# Minibinder design against Chryseobacterium FixK

The target was FixK, a transcriptional regulator from Chryseobacterium; the sequence used may represent a single domain. Its site was a largely hydrophobic surface formed by helices, strands and loops, with some acidic side chains among the nonpolar ones. Every structure and outcome below came from a model's prediction, not from an experiment.

Target sequence: MIIEEALVSFGAEIKEYKAGEIIFREGEFSTFYYQIKEGQIKLNNYTEDGKEFIQNIFSNGHSFGESLLFVDRPYPMNATAIKDSYILRLPKSNFFKSDQGKPGSLPECLSVYGRKNVL

Starting binder, 72 residues: SPSEEKREIMARAFKAILRGDEEELERILDEERERGDSEVAEYLRIMLSYLKEGDYVSALKMLRRFYRRFLN

The predicted pose of the binder on its target:
Amino acid sequence: MIIEEALVSFGAEIKEYKAGEIIFREGEFSTFYYQIKEGQIKLNNYTEDGKEFIQNIFSNGHSFGESLLFVDRPYPMNATAIKDSYILRLPKSNFFKSDQGKPGSLPECLSVYGRKNVL
Amino acid sequence: SPSEEKREIMARAFKAILRGDEEELERILDEERERGDSEVAEYLRIMLSYLKEGDYVSALKMLRRFYRRFLN
């Protein structure tokens, strides 16, 4: 379990999802790492006649959907907020970008230590 | 393929870091040492060192460098 501070340092933001709101849908490709700060999330699908199948229910501190971050396969199920929930979302692209923009020239005016640290 | 192999290593390492699972990260490291892939093993060793210190941010930064070196 990774602490919230590390996720925020990597660019995670908190997003609120209302009860019943869909976080990701079956068939979408992953673009975020998701972790529950507070709330409750179900992984669910529906049969052809509309009957719900719930695979898992997760609550505070749990991540969901992360098994697909590293594979090129779409989500096999929806993720839906059971109640009002606050979710830490880390964009996949922020995690896998180059370390930063180019540092300046090494000599004098563009050294990392000689410029404002802008993140 | 070589690319698929590196993706699997990354996936396991990422899960290990996210869960604070030092034992799993050490298993991955041992496996890569046995295969003779000393460069991959060095990245994993550094990740493990940070994880043992509780420095999750540095471990994740090292995983990002792994991605750029082997998968970008």

The starting binder met the site with two helices. From helix 1, Met10 and Phe14 lay against target Phe70 and Phe95, and Leu18 reached target Ile2 and Tyr33. Helix 4 ran from the target's N-terminal residues past its Phe10 to its Asp99. Each mutant was made from the incumbent, meaning the best design up to that point.

Mutant 1. Predicted affinity for R64H with R68N: compromised. In the starting design, both arginines projected from binder helix 4 to form salt bridges with target Asp99. Arg64 also lay against target Phe10 and Phe95, and Arg68 against target Ser98. The mutant could not be placed reliably on the target. Shorter, largely uncharged side chains would be expected to give up both salt bridges, though the cost could not be divided between the swaps. The starting design remained the incumbent.

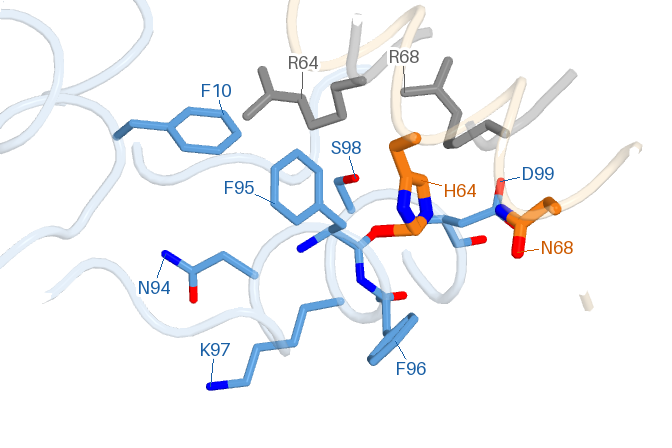
The R64H and R68N swaps near target Phe10, Phe95, Ser98 and Asp99, with old side chains in gray, new ones in orange and target residues in blue. In every panel, a dashed line is a polar contact in that particular model; the discussion ignores those that don't recur across predictions.

Mutant 2. The R19Q and R64E variant was built from the incumbent. Toward the target, it was predicted to be the weaker binder. Binder Arg19, on helix 1, had only grazed target Met1 and Glu66, so Arg64 had more to lose. A glutamate there would bring a negative charge toward target Asp99, plausibly turning attraction into repulsion. No dependable binding geometry emerged to confirm this, and both swaps were dropped.

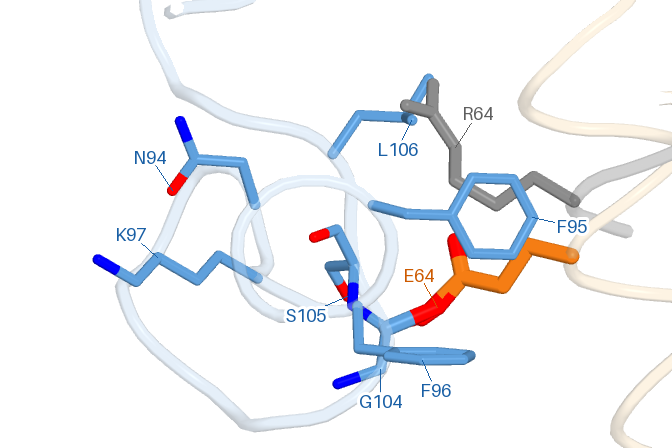
The R64E swap, with target Asn94, Phe95, Lys97 and Leu106 among the residues drawn.

Mutant 3. The A11G and R64H variant, set against the incumbent, was a weaker binder in the prediction. Binder Ala11 had made only marginal contact with target Phe70, although glycine might have loosened helix 1. Histidine at position 64 again lacked arginine's reach and dependable charge, and the binder's placement was again uncertain. The swap shared with mutant 1 was the likelier cause, but neither change was tested alone, and neither was kept.

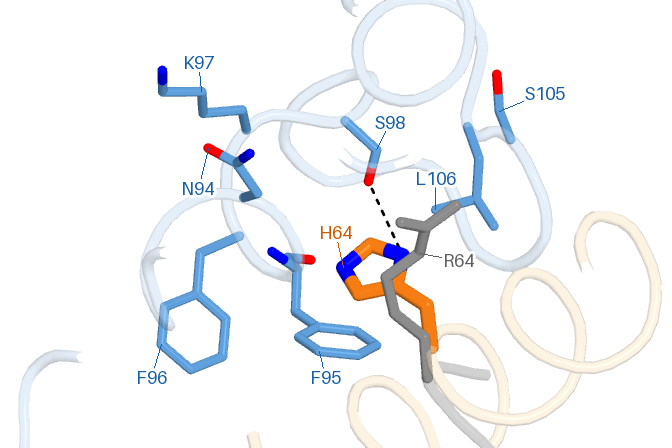
The R64H swap beside target Asn94, Phe95, Phe96 and Ser98.

Mutant 4. Computed affinity for R19K with R64F: reduced. Lysine preserved the charge at binder position 19, and phenylalanine at 64 might in principle have suited target Phe10 and Phe95. Yet the model found no convincing complex. A rigid ring apparently could not replace a flexible chain that both lay on those aromatics and carried a charge to target Asp99. The incumbent stood.

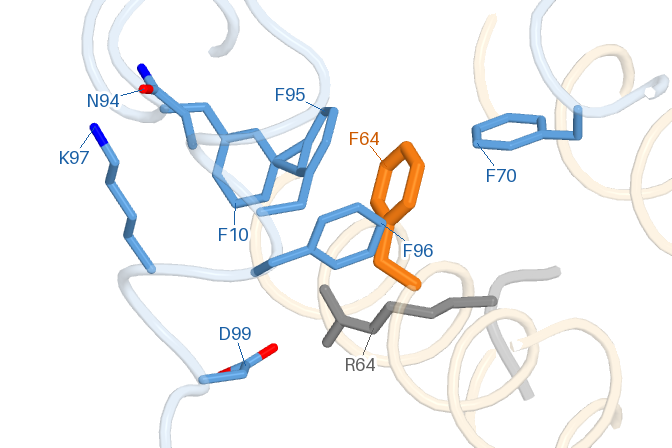
The R64F swap among target Phe10, Phe70, Phe95 and Asp99.

Mutant 5. The Y56L and L60Y variant was made from the incumbent and was predicted to bind about as well. Both positions lay on binder helix 4. Leu56 met target Ala6, whereas Tyr56 had covered target Ile2 and Ile3. Tyr60 kept leucine's contact with target Phe10, added Phe95 and hydrogen-bonded to Asn94. The binder shifted, gaining contacts such as its Arg65 with target Leu106 and losing others, such as its Arg64 with target Phe10. Gains and losses seemed to cancel, and the swaps were not adopted.

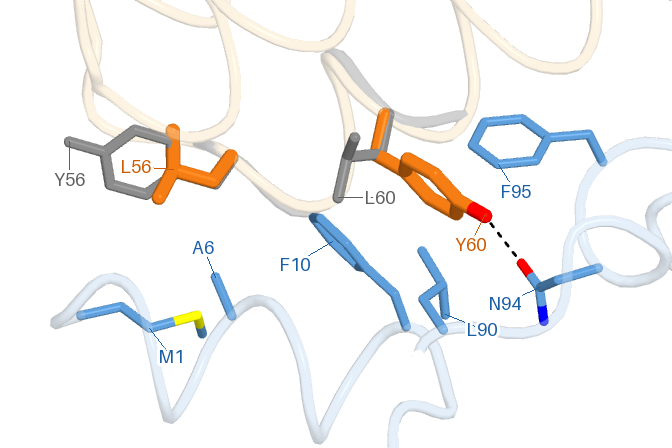
The L60Y and Y56L swaps near target Ala6, Phe10, Asn94 and Phe95, with the old binder overlaid on the new pose.

Mutant 6. The V57L and N72A variant, set against the incumbent, was a stronger predicted binder. On binder helix 4, Val57 had touched target Ala6, while the longer Leu57 reached Ser9 and Phe10 on the next turn of that target helix. Binder position 72, at the C-terminus, had no lasting contact before or after. Leucine against an aromatic ring was therefore the more plausible source of the gain, perhaps helped by its preference for helices. Both swaps entered the new incumbent.

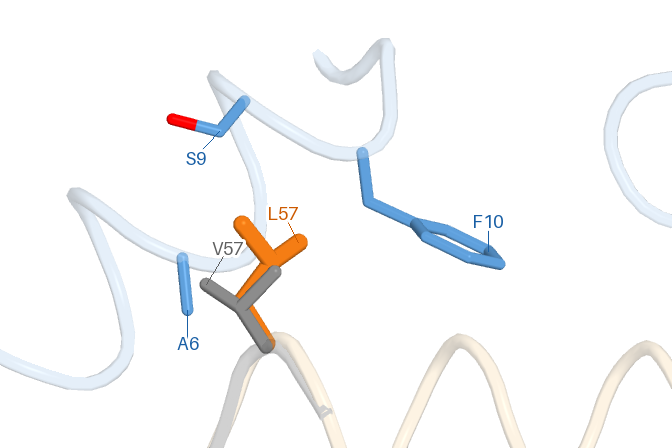
The V57L swap facing target Ala6, Ser9 and Phe10, with the old binder overlaid on the new pose.

Mutant 7. Predicted affinity for A11F with L18M: severely compromised. On binder helix 1, Phe11 pressed against target Glu66 and Ser67, whereas alanine had just brushed Phe70. Met18 met the same target residues as the incumbent's leucine, now Ile3, Leu7 and Tyr33. The binder moved on the site, suggesting that a bulky ring against polar residues, a longer chain at 18, or both had displaced the helix. The pair was discarded.

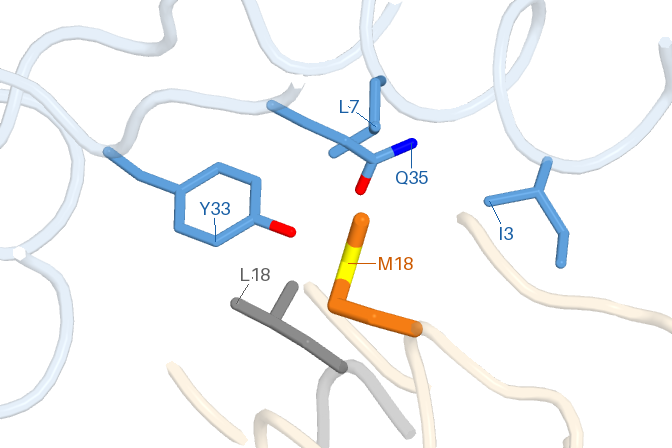
The L18M swap beside target Ile3, Leu7, Tyr33 and Gln35.

Mutant 8. The L18F and R68H variant was built from the incumbent, and it was modelled as much the weaker binder. Binder Phe18 retained target Leu7 and Tyr33 but lost Ile3. Binder His68 hydrogen-bonded to the backbone of target Phe95, Phe96 and Lys97, which the incumbent's arginine had only skimmed. Elsewhere, binder Arg64 gained a hydrogen bond to the target Asn94 backbone, and binder Lys61 left target Phe10. These contacts did not explain so large a drop, though the ring at 18 may have fitted poorly. Neither swap was retained.

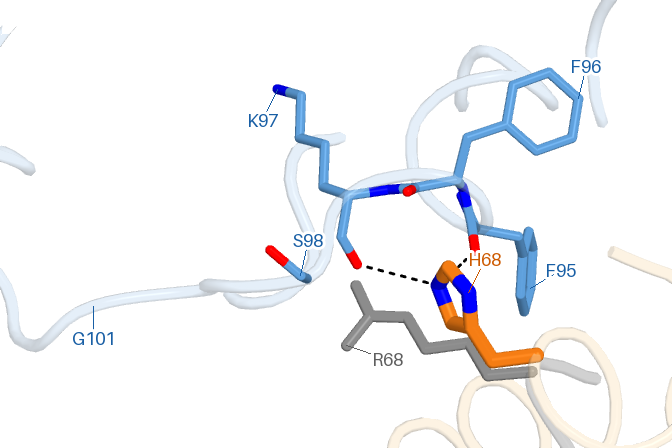
The R68H swap alongside target Phe95, Phe96, Lys97, Ser98 and Gly101.

Mutant 9. The E39H and R64M variant, compared with the incumbent, was a far weaker binder in the model. Binder Glu39, on helix 3, had no persistent contact. Binder Arg64 lay on target Phe10 and Phe95, without a steady salt bridge in this incumbent. Methionine could imitate arginine's nonpolar stem, yet no reliable complex resulted. This hinted that the charged tip still mattered, although an effect of E39H could not be excluded. The incumbent was unchanged.

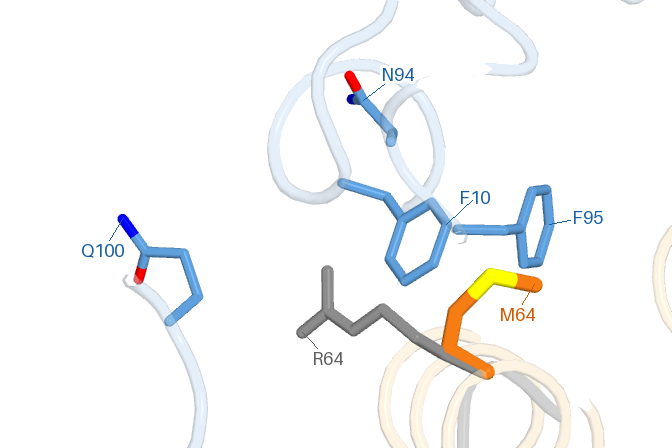
The R64M swap near target Phe10, Asn94, Phe95 and Gln100, with the mutant overlaid on the earlier design's pose.

Mutant 10. Predicted affinity for L18V with E24L: improved. Binder Val18 stayed against target Tyr33 but drew back from Ile3 and Leu7. Binder position 24, on helix 2, had no steady contact as either residue. The contacts alone did not account for the gain. Taken with the methionine and phenylalanine mutants, it suggested that a compact residue at 18 let helix 1 sit more comfortably, though Leu24 may have acted through the binder's fold. Both swaps were carried forward.

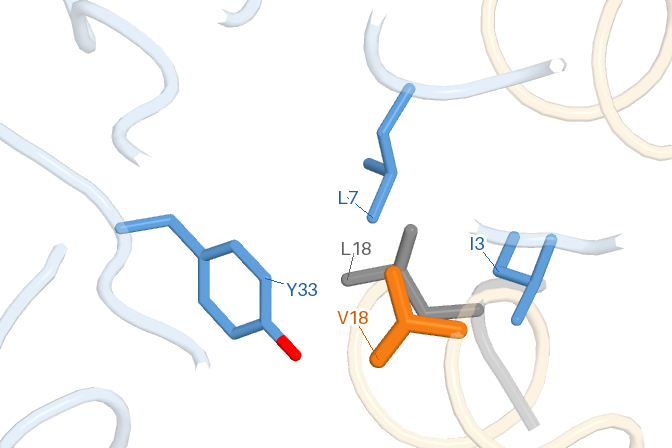
The L18V swap opposite target Ile3, Leu7 and Tyr33.

Mutant 11. The I46A and R64W variant was derived from the new incumbent. It was predicted to be the weaker binder by a wide margin. Binder Ile46, on helix 3, had rested on target Leu110. Binder Arg64 had lain along target Phe10, Phe95 and Lys97, hydrogen-bonded to the Asn94 backbone and paired with Asp99. Tryptophan could hardly do all of that, and alanine would shorten helix 3's nonpolar reach. The mutant had no well-defined binding mode and was set aside.

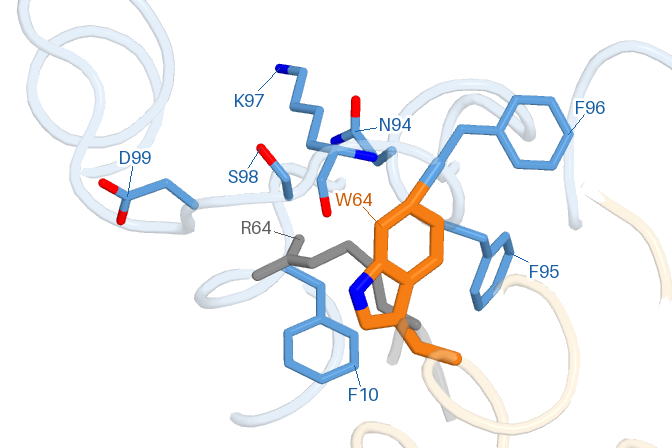
The R64W swap amid target Phe10, Asn94, Phe95, Lys97 and Asp99.

Mutant 12. The K15M and G20E variant, set against the incumbent, was computed to be a stronger binder. Neither binder position had held a steady contact before. Met15, on helix 1, now lay against target Glu66, and Glu20, in the following loop, against target Ile3. Binder Leu60 also gained target Leu7. The new contacts involved packing rather than charge pairing, so the benefit probably came from covering more surface. This mutant became the incumbent, with neither swap's share isolated.

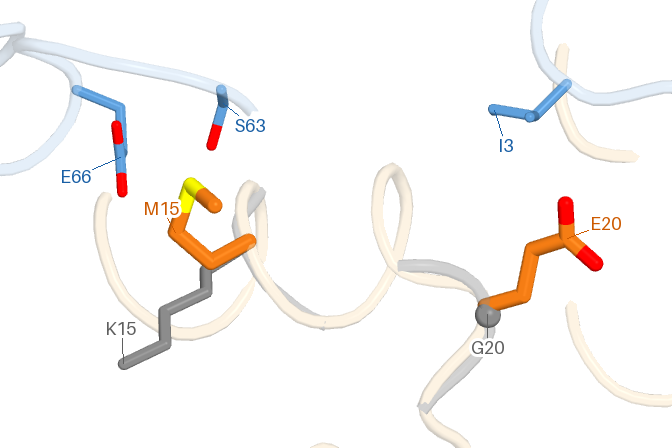
The K15M and G20E swaps with target Ile3, Ser63 and Glu66.

Mutant 13. Modelled affinity for M10V with M62I: essentially unaltered. Binder Val10, on helix 1, kept target Phe70 but fell short of Phe95. Binder Ile62, on helix 4, only brushed target Pro107, where methionine had rested. Elsewhere, binder Val18 gained target Leu7 as binder Leu60 lost it, and binder Arg64 lost its hydrogen bond to target Asn94. The methionines' full reach seemed dispensable, but the incumbent stayed.

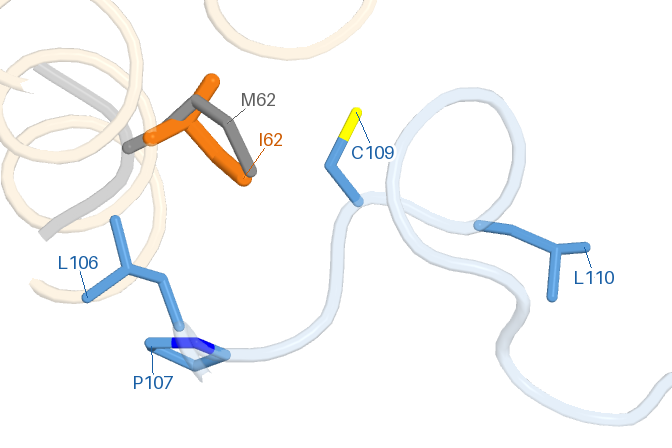
The M62I swap next to target Leu106, Pro107, Cys109 and Leu110.

Mutant 14. The V18M and L57V variant was built from the incumbent, and its predicted binding was far weaker. Binder Met18 pressed on target Ile3, Leu7 and Tyr33, which valine touched only lightly in this incumbent. Binder Val57 retreated from target Ser9 and Phe10 to Ala6. The binder shifted, and its Phe14, Tyr56 and Leu60 lost target Leu90, Met1 and Leu7, respectively. Crowding at 18 and lost reach at 57 both fitted the earlier mutants, so either could have contributed. Both swaps were rejected.

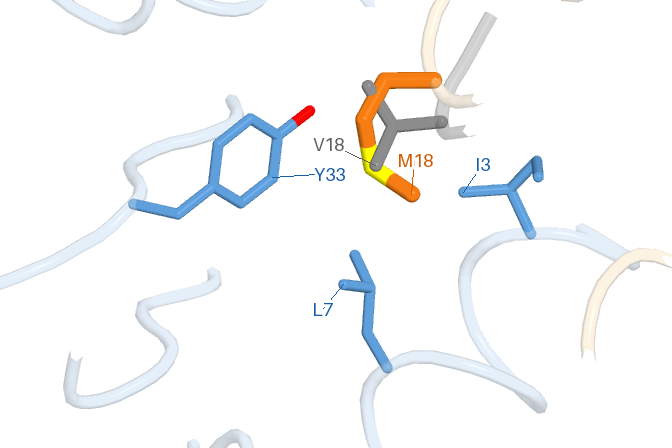
The V18M swap facing target Ile3, Leu7 and Tyr33.

Mutant 15. The F14W and E20P variant, set against the incumbent, was expected to bind much more weakly. Binder Trp14 occupied the same hydrophobic patch as phenylalanine, formed by target Tyr33, Leu69, Phe70, Leu90 and Phe95. Binder Pro20 gave up target Ile3, which binder Val18 picked up as the pose changed. The salt bridge from binder Arg19 to target Glu66 disappeared, as did the links from binder Leu60 and Arg64 to target Leu7 and Asn94. The larger ring may have wedged the surfaces apart, or proline may have distorted the loop. Neither was kept.

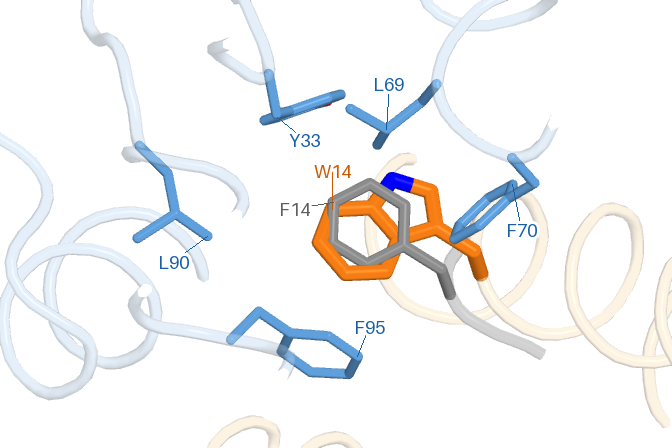
The F14W swap among target Tyr33, Leu69, Phe70, Leu90 and Phe95.

Mutant 16. Predicted affinity for Y43W with L60I: sharply reduced. On binder helix 3, Trp43 grazed target Gly104 and Asn117, whereas tyrosine had made no steady contact. Binder Ile60 kept target Ala6, Leu7 and Phe10 and added Phe95, so lost contacts were not the explanation. The binder did move, possibly because of the larger ring or because isoleucine branches close to the helix backbone. The incumbent held.

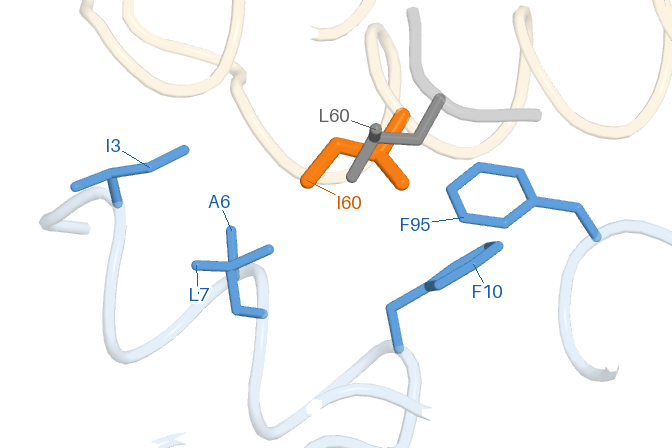
The L60I swap with target Ile3, Ala6, Leu7, Phe10 and Phe95.

Mutant 17. The Y56Q and L60Y variant was made from the incumbent. Toward the target, it was by far the weaker predicted binder. Binder Tyr56 had covered target Met1, Ile2 and Ile3, and binder Leu60 had sat against target Ala6, Leu7 and Phe10. No trustworthy placement was found for the mutant. Tyr60 had been tolerated beside Leu56 in mutant 5, which cast suspicion on polar glutamine facing a nonpolar patch. However, the intervening swaps might also have left less room for tyrosine. The pair was not adopted.

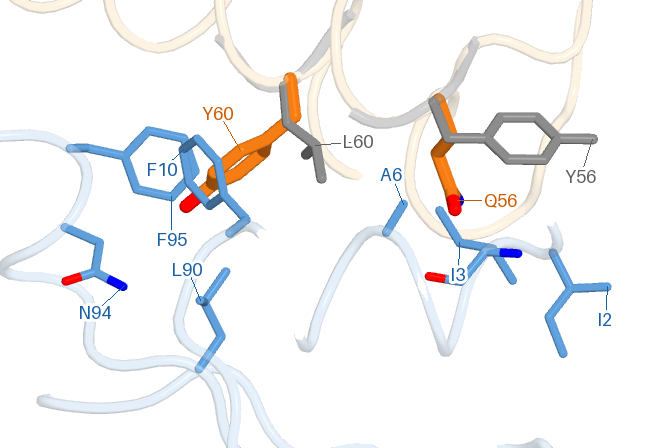
The L60Y and Y56Q swaps near target Ile2, Ile3, Ala6 and Phe10, with the mutant overlaid on the earlier design's pose.

The best design overall was mutant 12, which carried K15M, L18V, G20E, E24L, V57L and N72A. It was predicted to bind far better than the starting design, and its interface was modelled with confidence.

Final binder: SPSEEKREIMARAFMAIVREDEELLERILDEERERGDSEVAEYLRIMLSYLKEGDYLSALKMLRRFYRRFLA

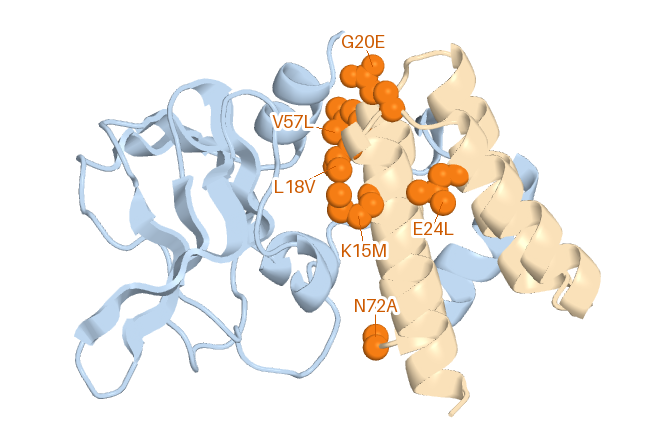
The whole final complex, with the target in pale blue, the binder in pale orange and the side chains that differ from the start as orange spheres.

The predictions favored a binder that covered this target's hydrophobic surface with helices 1 and 4. Binder Phe14 filled the patch around target Tyr33, Phe70 and Phe95, while binder leucines at 57 and 60 met target Phe10. Binder Tyr56 covered the target's N-terminus, and binder Leu63 and Tyr67 added to the packing around target Phe95. The most consistent preference was for arginine at binder position 64, with its stem on target Phe10 and Phe95 and its polar tip available to Asn94 and Asp99. Every mutant that replaced it lost a reliable pose, although each carried a second swap.

Around that core, the predictions favored a compact valine at binder position 18, Met15 and Glu20 as a pair, and a pose in which binder Arg19 reached target Glu66. Binder positions 10 and 62 tolerated shorter nonpolar side chains. The changes to avoid, all judged from paired swaps, were replacing Arg64, adding bulk at 11, 14 or 18, shortening Leu57, and placing glutamine at 56 or isoleucine at 60. Extra local contacts did not improve predicted binding when they came with a shift of the whole binder.